# Designing a minibinder against the thioesterase YigI

The target was the medium/long-chain acyl-CoA thioesterase YigI from Burkholderiales.

Target sequence: MANTPVSHAEPLDDAVAAKIRASFDKQGVMMHWDAQISHLADGHCEISLPFSDKVNQQHGYFHGGVIGAIADSAGGYAGYTRISPDQELVTAEYKLNILAPGKGDTLVGRGQVVKAGRTLIVATAELFVIDGGKWTLCAMMQQTLFVLAANPSASASPTSR

Starting binder: SNEEDDLFVEIVEQAVERTGAPTGEDFDEFMALIRIIAERGQDALTDEQEAAFLRFVARILAN

Folding the sequences together gives this model.
């Protein structure tokens, strides 16, 4: 499975994109791993990171925990593209399947919304390792996400209204 | 699409089965609502159906 281009979806709202990128930049572990959002569009988020000793499980493979973290963020941020900046998502459930060894120079997580409604978003993430230019699907995550109002604290004003 | 709708339903069904909420007749009712949502969107639910759906969501999130 070679380079699968991400679909040319409608442009993502600037405020939504800025919120997602700011959230990603606050993930210290992502910055430590030298991970980057390599694509962000309506219903899509791709995160890539280079192999290094920081992500090594001990035998030259990406650590399973790193694979999981990239999947969770790629799928989650894909979901965040389908809600307004004042809303939040909470994960009801996810399932991660490891499909092949995580050996390669680069790990790429491709998150995609399957379908999004007012309350419920389903997303998937495909995890690829790239070794000498060859892409191998090494993991897949399925996520069920629920949309919450972003400002419950705004509705909890201490003044009587 | 039918394929996208089917994947949506399948992923939700597996998630509910793994979390164990709802179960039994409540599971069947929830999945019937999920099929409507997948095919026609949440706005296709009647007010009573949407209230039931949101109660199921709250129960799932409480687990």
């Amino acid at each position: 499975m070679a380079n699968t281009p991400v679909s040319h979806a409608e442009p993502l709202d600037d405020a939504v994109a800025a919120k997602i990128r700011a959230s990603f930049d606050k993930q210290g572990v992502m910055m430590h791993w030298d991970a980057q959002i390599s694509h962000l569009a309506d219903g899509h988020c791709e995160i890539s990171l280079p192999f290094s000793d920081k992500v090594n499980q001990q035998h030259g493979y990406f650590h399973g925990g790193v694979i999981g973290a990239i999947a969770d963020s790629a799928g989650g941020y894909a979901g965040y593209t389908r809600i307004s900046p004042d809303q939040e998502l909470v994960t009801a459930e996810y399932k991660l399947n490891i499909l092949a060894p995580g050996k390669g120079d680069t790990l790429v997580g491709r998150g995609q919304v399957v379908k999004a409604g007012r309350t419920l978003i389903v997303a998937t993430a495909e995890l690829f390792v790239i070794d000498g230019g060859k892409w191998t699907l090494c993991a897949m995550m399925q996520q069920t996400l629920f949309v919450l109002a972003a400002n419950p604290s705004a509705s909890a004003s201490p003044t009587s209204r | 699409s039918n394929e996208e709708d089917d994947l949506f339903v399948e992923i939700v069904e597996q998630a509910v089965e793994r979390t164990g909420a709802p179960t039994g007749e409540d599971f069947d009712e929830f999945m019937a609502l999920i099929r409507i949502i997948a095919e026609r969107g949440q706005d296709a639910l009647t007010d009573e159906q949407e209230a039931a759906f949101l109660r199921f969501v709250a129960r799932i999130l409480a687990n």

All structures and binding effects described here were computed, not measured.

## The target's Arg118 loop and nearby strands

Round 1 made the mutation Gln42→Glu in a binder loop, and the result, a better predicted binder, became the running best. Glutamine had rested against the target's Arg118 and hydrogen-bonded to the side chain and backbone of Thr119. Glutamate kept these contacts and also bonded to the Arg118 backbone, probably because a carboxylate suits a loop's exposed NH groups.

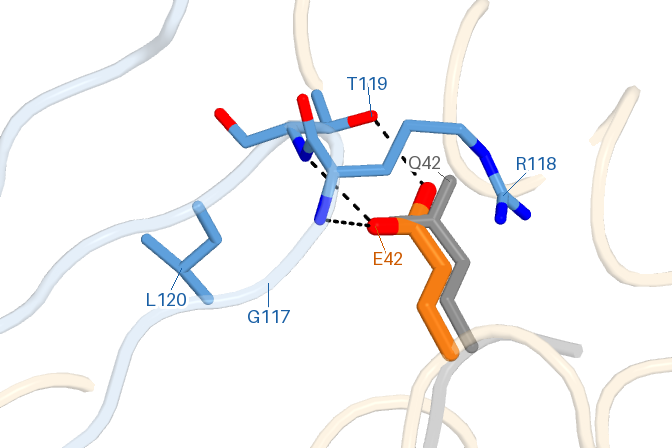
Gln42→Glu beside target residues Gly117 to Leu120, with the old side chain gray, the new one orange and the target blue. The close-ups each come from a single predicted structure, whose polar contacts are dashed; the text goes by what most predictions agree on, which may be fewer bonds.

In round 2, Ile60→Phe in binder helix 3 was predicted to be harmful and was dropped. The ring kept isoleucine's contact with target Phe146 and reached Ala92, but binder Glu42 lost its bond to the Arg118 backbone. The extra bulk may have shifted the binder.

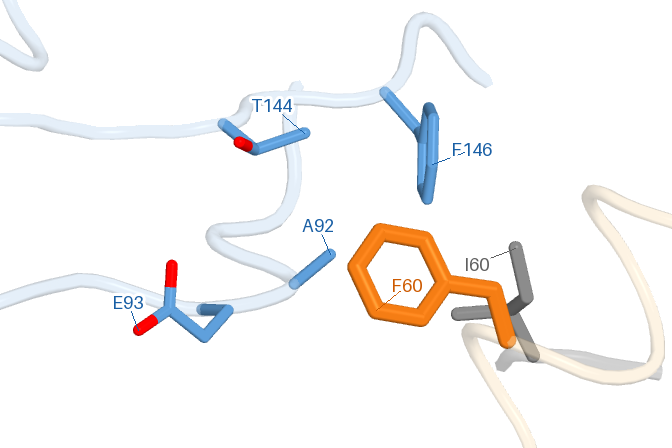
Ile60→Phe near target Ala92 and Phe146.

## Helix 1 along the target's sheet

Round 3 tried Arg18→Trp, and the modelled interface deteriorated sharply. Arginine had formed a salt bridge with target Glu93 while lying near the positive Lys95. Tryptophan merely leaned on Glu93, suggesting that the salt bridge had outweighed any repulsion. Arg18 stayed.

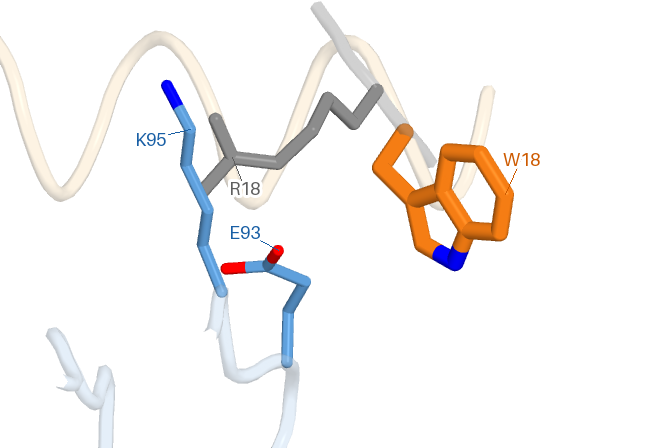
Arg18→Trp with target Glu93 and Lys95.

Glu4→Tyr, in round 4, was expected to reduce affinity and was set aside. Glutamate had lain against target Lys115, whereas tyrosine only grazed Gln112 and Val114, apparently finding little surface to bury its ring against.

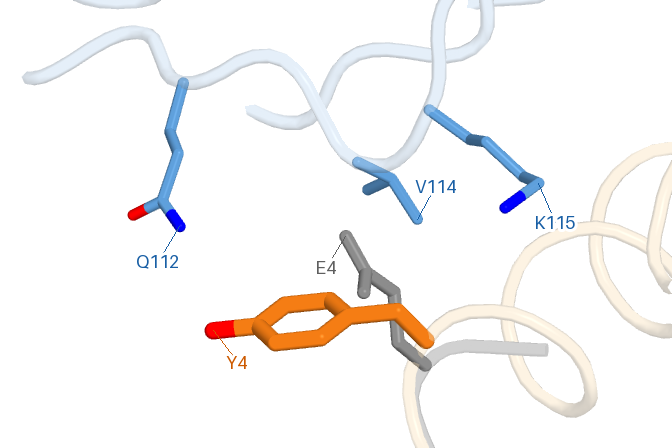
Glu4→Tyr near target Gln112, Val114 and Lys115.

With Ala15→Asp in round 5, the modelled interface improved, and the mutation joined the running best. Alanine had touched only target Glu93. Aspartate added hydrogen bonds to Gln142 and to the side chain and backbone of Thr144, while binder Arg18 gained a bond to the target's Tyr94 backbone. A short acceptor seemed to satisfy polar groups that a methyl could not.

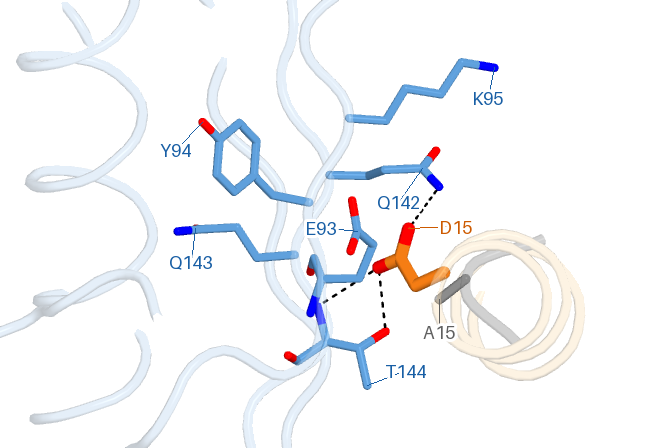
Ala15→Asp among target Glu93, Gln142 and Thr144.

## Helices 1 and 3 across the sheet and loop

Round 6 combined Glu4→Pro, Thr19→His and Glu50→Tyr. The set was predicted to be helpful, and all three were carried forward. In helix 1, Pro4 made no lasting target contact, while His19 hydrogen-bonded to target Glu93 and the Ala92 backbone, residues threonine had only brushed. In helix 3, Tyr50 lay along target Arg118 and bonded to Thr119. The salt bridges from binder Glu50 and Glu42 to Arg118 disappeared, but the new contacts presumably compensated. No single mutation could be credited.

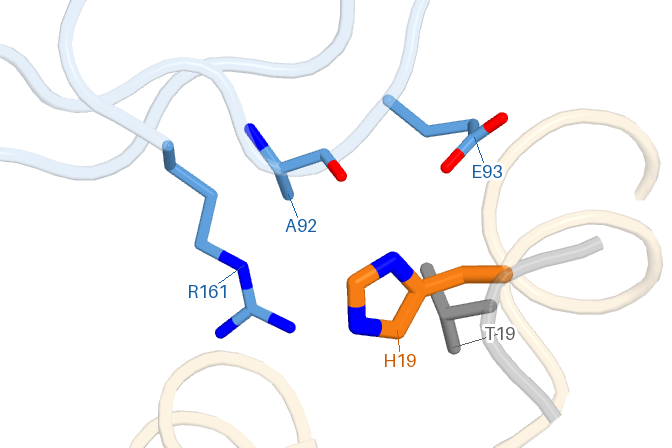
Thr19→His beside target Ala92 and Glu93.

Round 7, Gln14→Arg in helix 1, gave a poorer predicted binder and was not kept. Arginine preserved the hydrogen bond to target Gln142 but brought a positive charge against Lys95, and binder Asp15 lost its own bond to Gln142. Either change could have been costly.

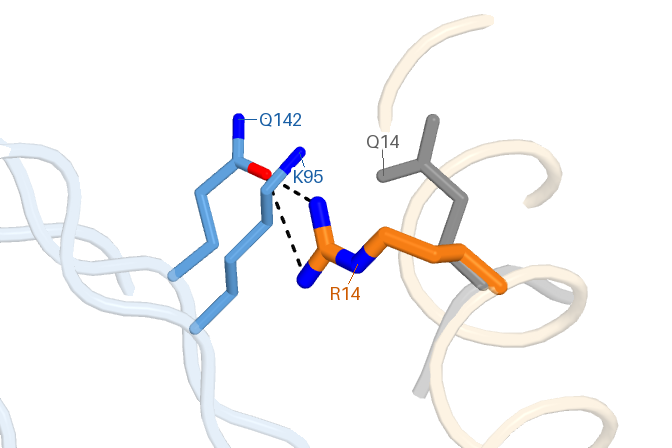
Gln14→Arg with target Lys95 and Gln142.

Round 8 introduced Phe8→Leu, Gly20→His and Leu54→Lys, which together were expected to reduce affinity greatly and were discarded. Phe8 had nestled among target Lys115, Leu120 and Val122, Leu54 had touched Thr119, and Gly20 had lacked a steady partner. The variant could not be placed reliably on the target, so its contacts offered no way to assign blame.

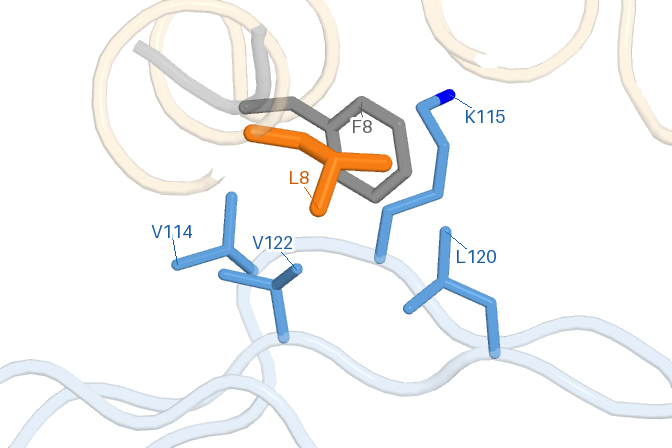
Phe8→Leu overlaid on the earlier design's pose, near target Lys115, Leu120 and Val122.

After Leu7→Lys, Asp15→Asn and Leu61→Met in round 9, the modelled interface deteriorated, leaving the running best unchanged. Lys7 still met target Val114, and Met61 still met Val90 and Phe146. Asn15 kept the bonds to Thr144 but not to Gln142, a possible cause that this combination could not isolate.

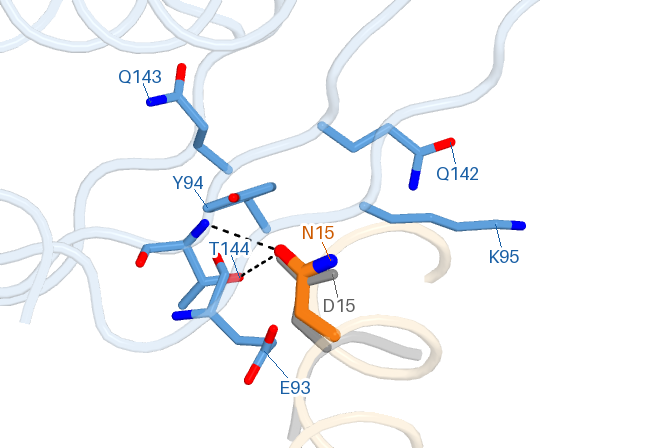
Asp15→Asn among target Glu93, Gln142 and Thr144.

## The loop after helix 1 and the hydrophobic contacts

Round 10 tested Gly20→His alone, which was predicted to be very harmful and was rejected. Neither residue held a target contact, and the separation of binder Leu61 from target Val90 hardly explained so large an effect. The loop may have needed a backbone conformation that glycine adopts easily. This mutation might also have accounted for much of the loss in round 8.

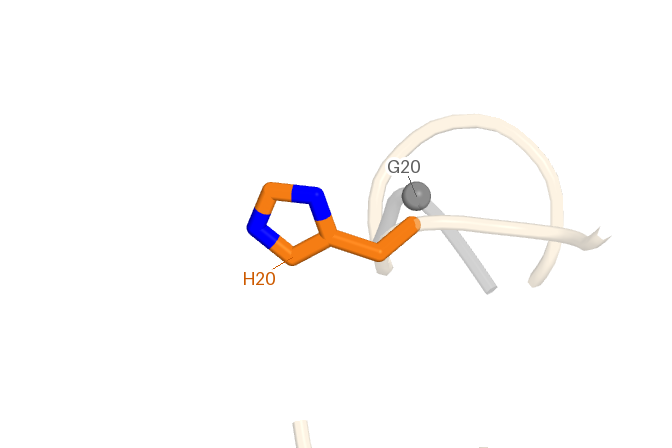
Gly20→His, with no target residue close enough to draw.

Leu61→Val in helix 3 yielded a poorer predicted binder in round 11, so leucine remained. Leucine had pressed against target Val90 and Phe146, which valine scarcely reached. Being hydrophobic was apparently not enough without the length.

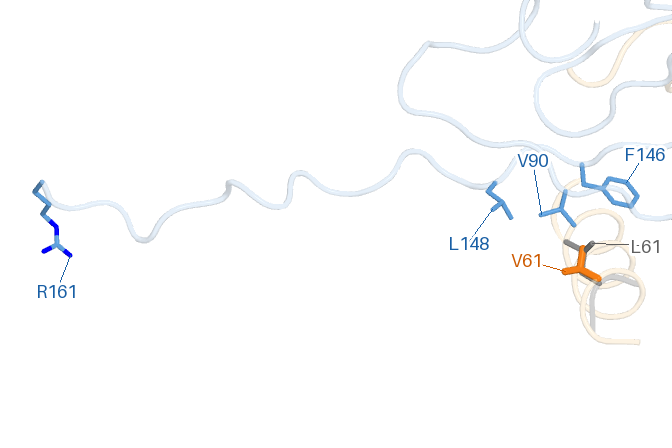
Leu61→Val near target Val90 and Phe146.

In round 12, Ile11→Met in helix 1 was expected to reduce affinity and was dropped. Methionine retained the contacts with target Val122 and Gln142, added Val114 and Thr124, and bonded to Gln142 through its own backbone. Binder Leu7, however, lost Val114. Displacing a neighbour and immobilizing a flexible side chain may have outweighed the gains.

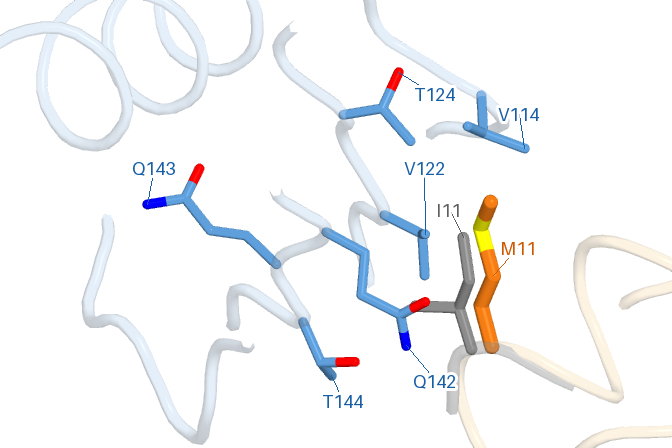
Ile11→Met among target Val114, Val122, Thr124 and Gln142.

## Helix faces at the target's Gln142, Thr119 and Phe146

Round 13 made Gln14→Tyr, a far poorer predicted binder that was not retained. Tyrosine gave up the hydrogen bond to target Gln142 and settled against Lys95. Binder Arg18 left Lys95, and His19 lost its bond to target Glu93, suggesting that the ring disturbed the surrounding polar network.

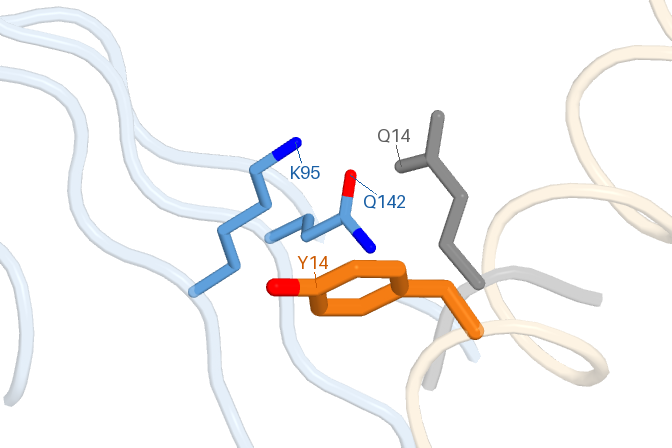
Gln14→Tyr with target Lys95 and Gln142.

Tyr50→Trp, in round 14, was predicted to be strongly harmful, and tyrosine stayed. Tryptophan still lay along target Arg118 but made no bond to Thr119, and binder Phe53 lost touch with target Leu120. Tyrosine's hydroxyl and smaller ring probably fitted this loop better.

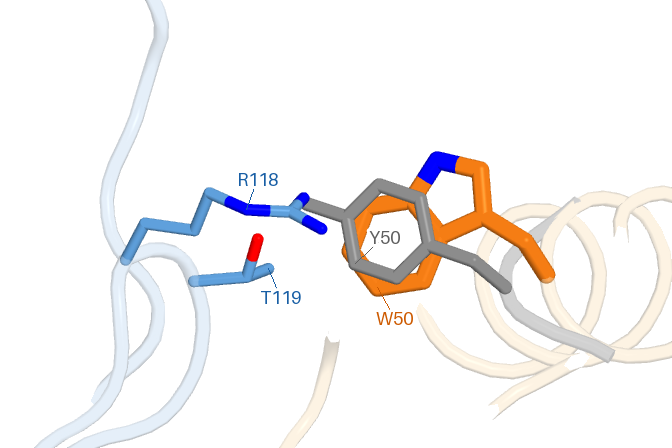
Tyr50→Trp beside target Arg118 and Thr119.

With Leu61→Gln in round 15, the modelled interface deteriorated severely, and the mutation was discarded. No dependable binding arrangement emerged, so the new contacts were unknown. A polar amide was plausibly a poor replacement for leucine against the target's nonpolar Val90 and Phe146.

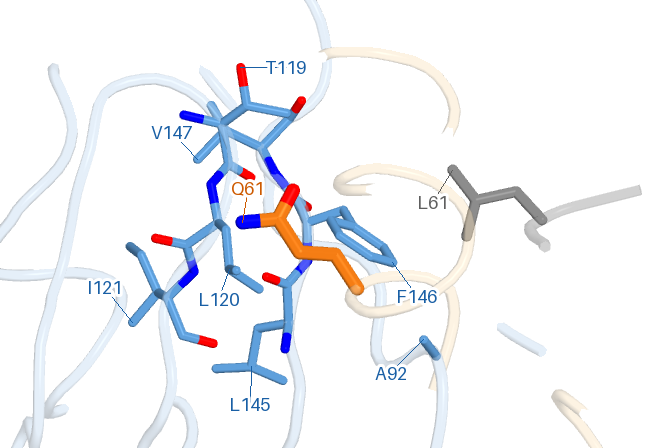
Leu61→Gln overlaid on the earlier design's pose, with target residues including Ala92 and Phe146.

Round 16 tried Asp15→His, which was expected to reduce affinity greatly and was not kept. Histidine touched target Glu93, Gln142, Gln143 and Thr144, but of aspartate's hydrogen bonds it retained only that to the Thr144 side chain. Binder Gln14 and His19 lost their respective bonds to Gln142 and the Ala92 backbone, as though the ring had crowded the site.

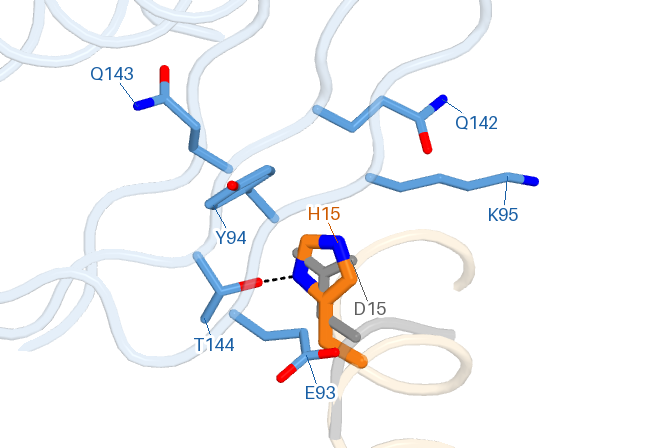
Asp15→His among target Glu93, Gln142, Gln143 and Thr144.

Round 17 combined Asp15→Ala, His19→Asn and Tyr50→Glu, giving a much poorer predicted binder, so the running best stood. Ala15 touched only target Glu93, Asn19 just skimmed Ala92, and binder Gln14 lost its bond to Gln142. Binder Glu50 and Glu42 regained their salt bridges to target Arg118, which apparently could not repay the lost hydrogen bonds and packing.

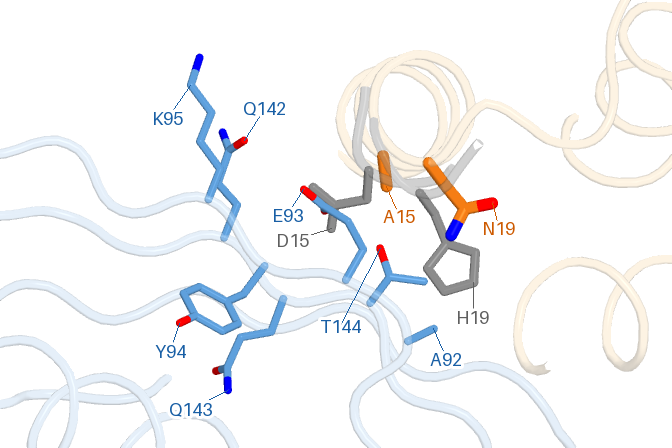
Asp15→Ala and His19→Asn near target Ala92, Glu93, Gln142 and Thr144.

## The whole interface

The overall best design came from round 6. It carried Glu4→Pro, Ala15→Asp, Thr19→His, Gln42→Glu and Glu50→Tyr, and was a far better predicted binder than the start, with a confidently modelled interface.

Final binder: SNEPDDLFVEIVEQDVERHGAPTGEDFDEFMALIRIIAERGEDALTDEQYAAFLRFVARILAN

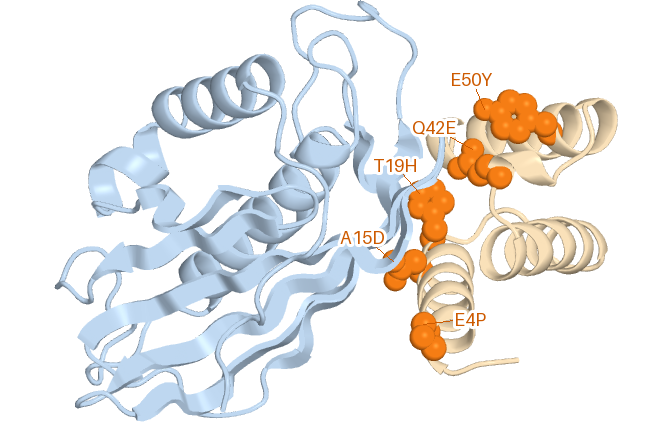
The final complex, with the target pale blue, the binder pale orange and side chains that differ from the start as orange spheres.

The predictions favored well-placed carboxylates at two binder positions, each supported by a single mutation: Asp15 facing target Gln142 and Thr144, and Glu42 facing the backbone from Arg118 to Leu120. They also preferred glutamine at 14, arginine at 18 and tyrosine over tryptophan at 50. His19 bonded to target Ala92 and Glu93, although its benefit was never isolated.

The favored design surrounded these bonds with hydrophobic side chains. Binder Leu7, Phe8 and Ile11 covered target Val114, Leu120 and Val122, while binder Phe53 and Leu54 met Thr119. Binder Val57, Ile60 and Leu61 gathered around target Phe146, with isoleucine preferred at 11 and 60 and leucine at 61.

The predictions argued against aromatic rings at binder positions 4, 14, 15, 18 and 60, added positive charge beside target Lys95, a shorter or polar residue at 61, and histidine in place of Gly20. Overall, they favored side chains that fitted without disturbing their neighbours over those that simply touched more of the target.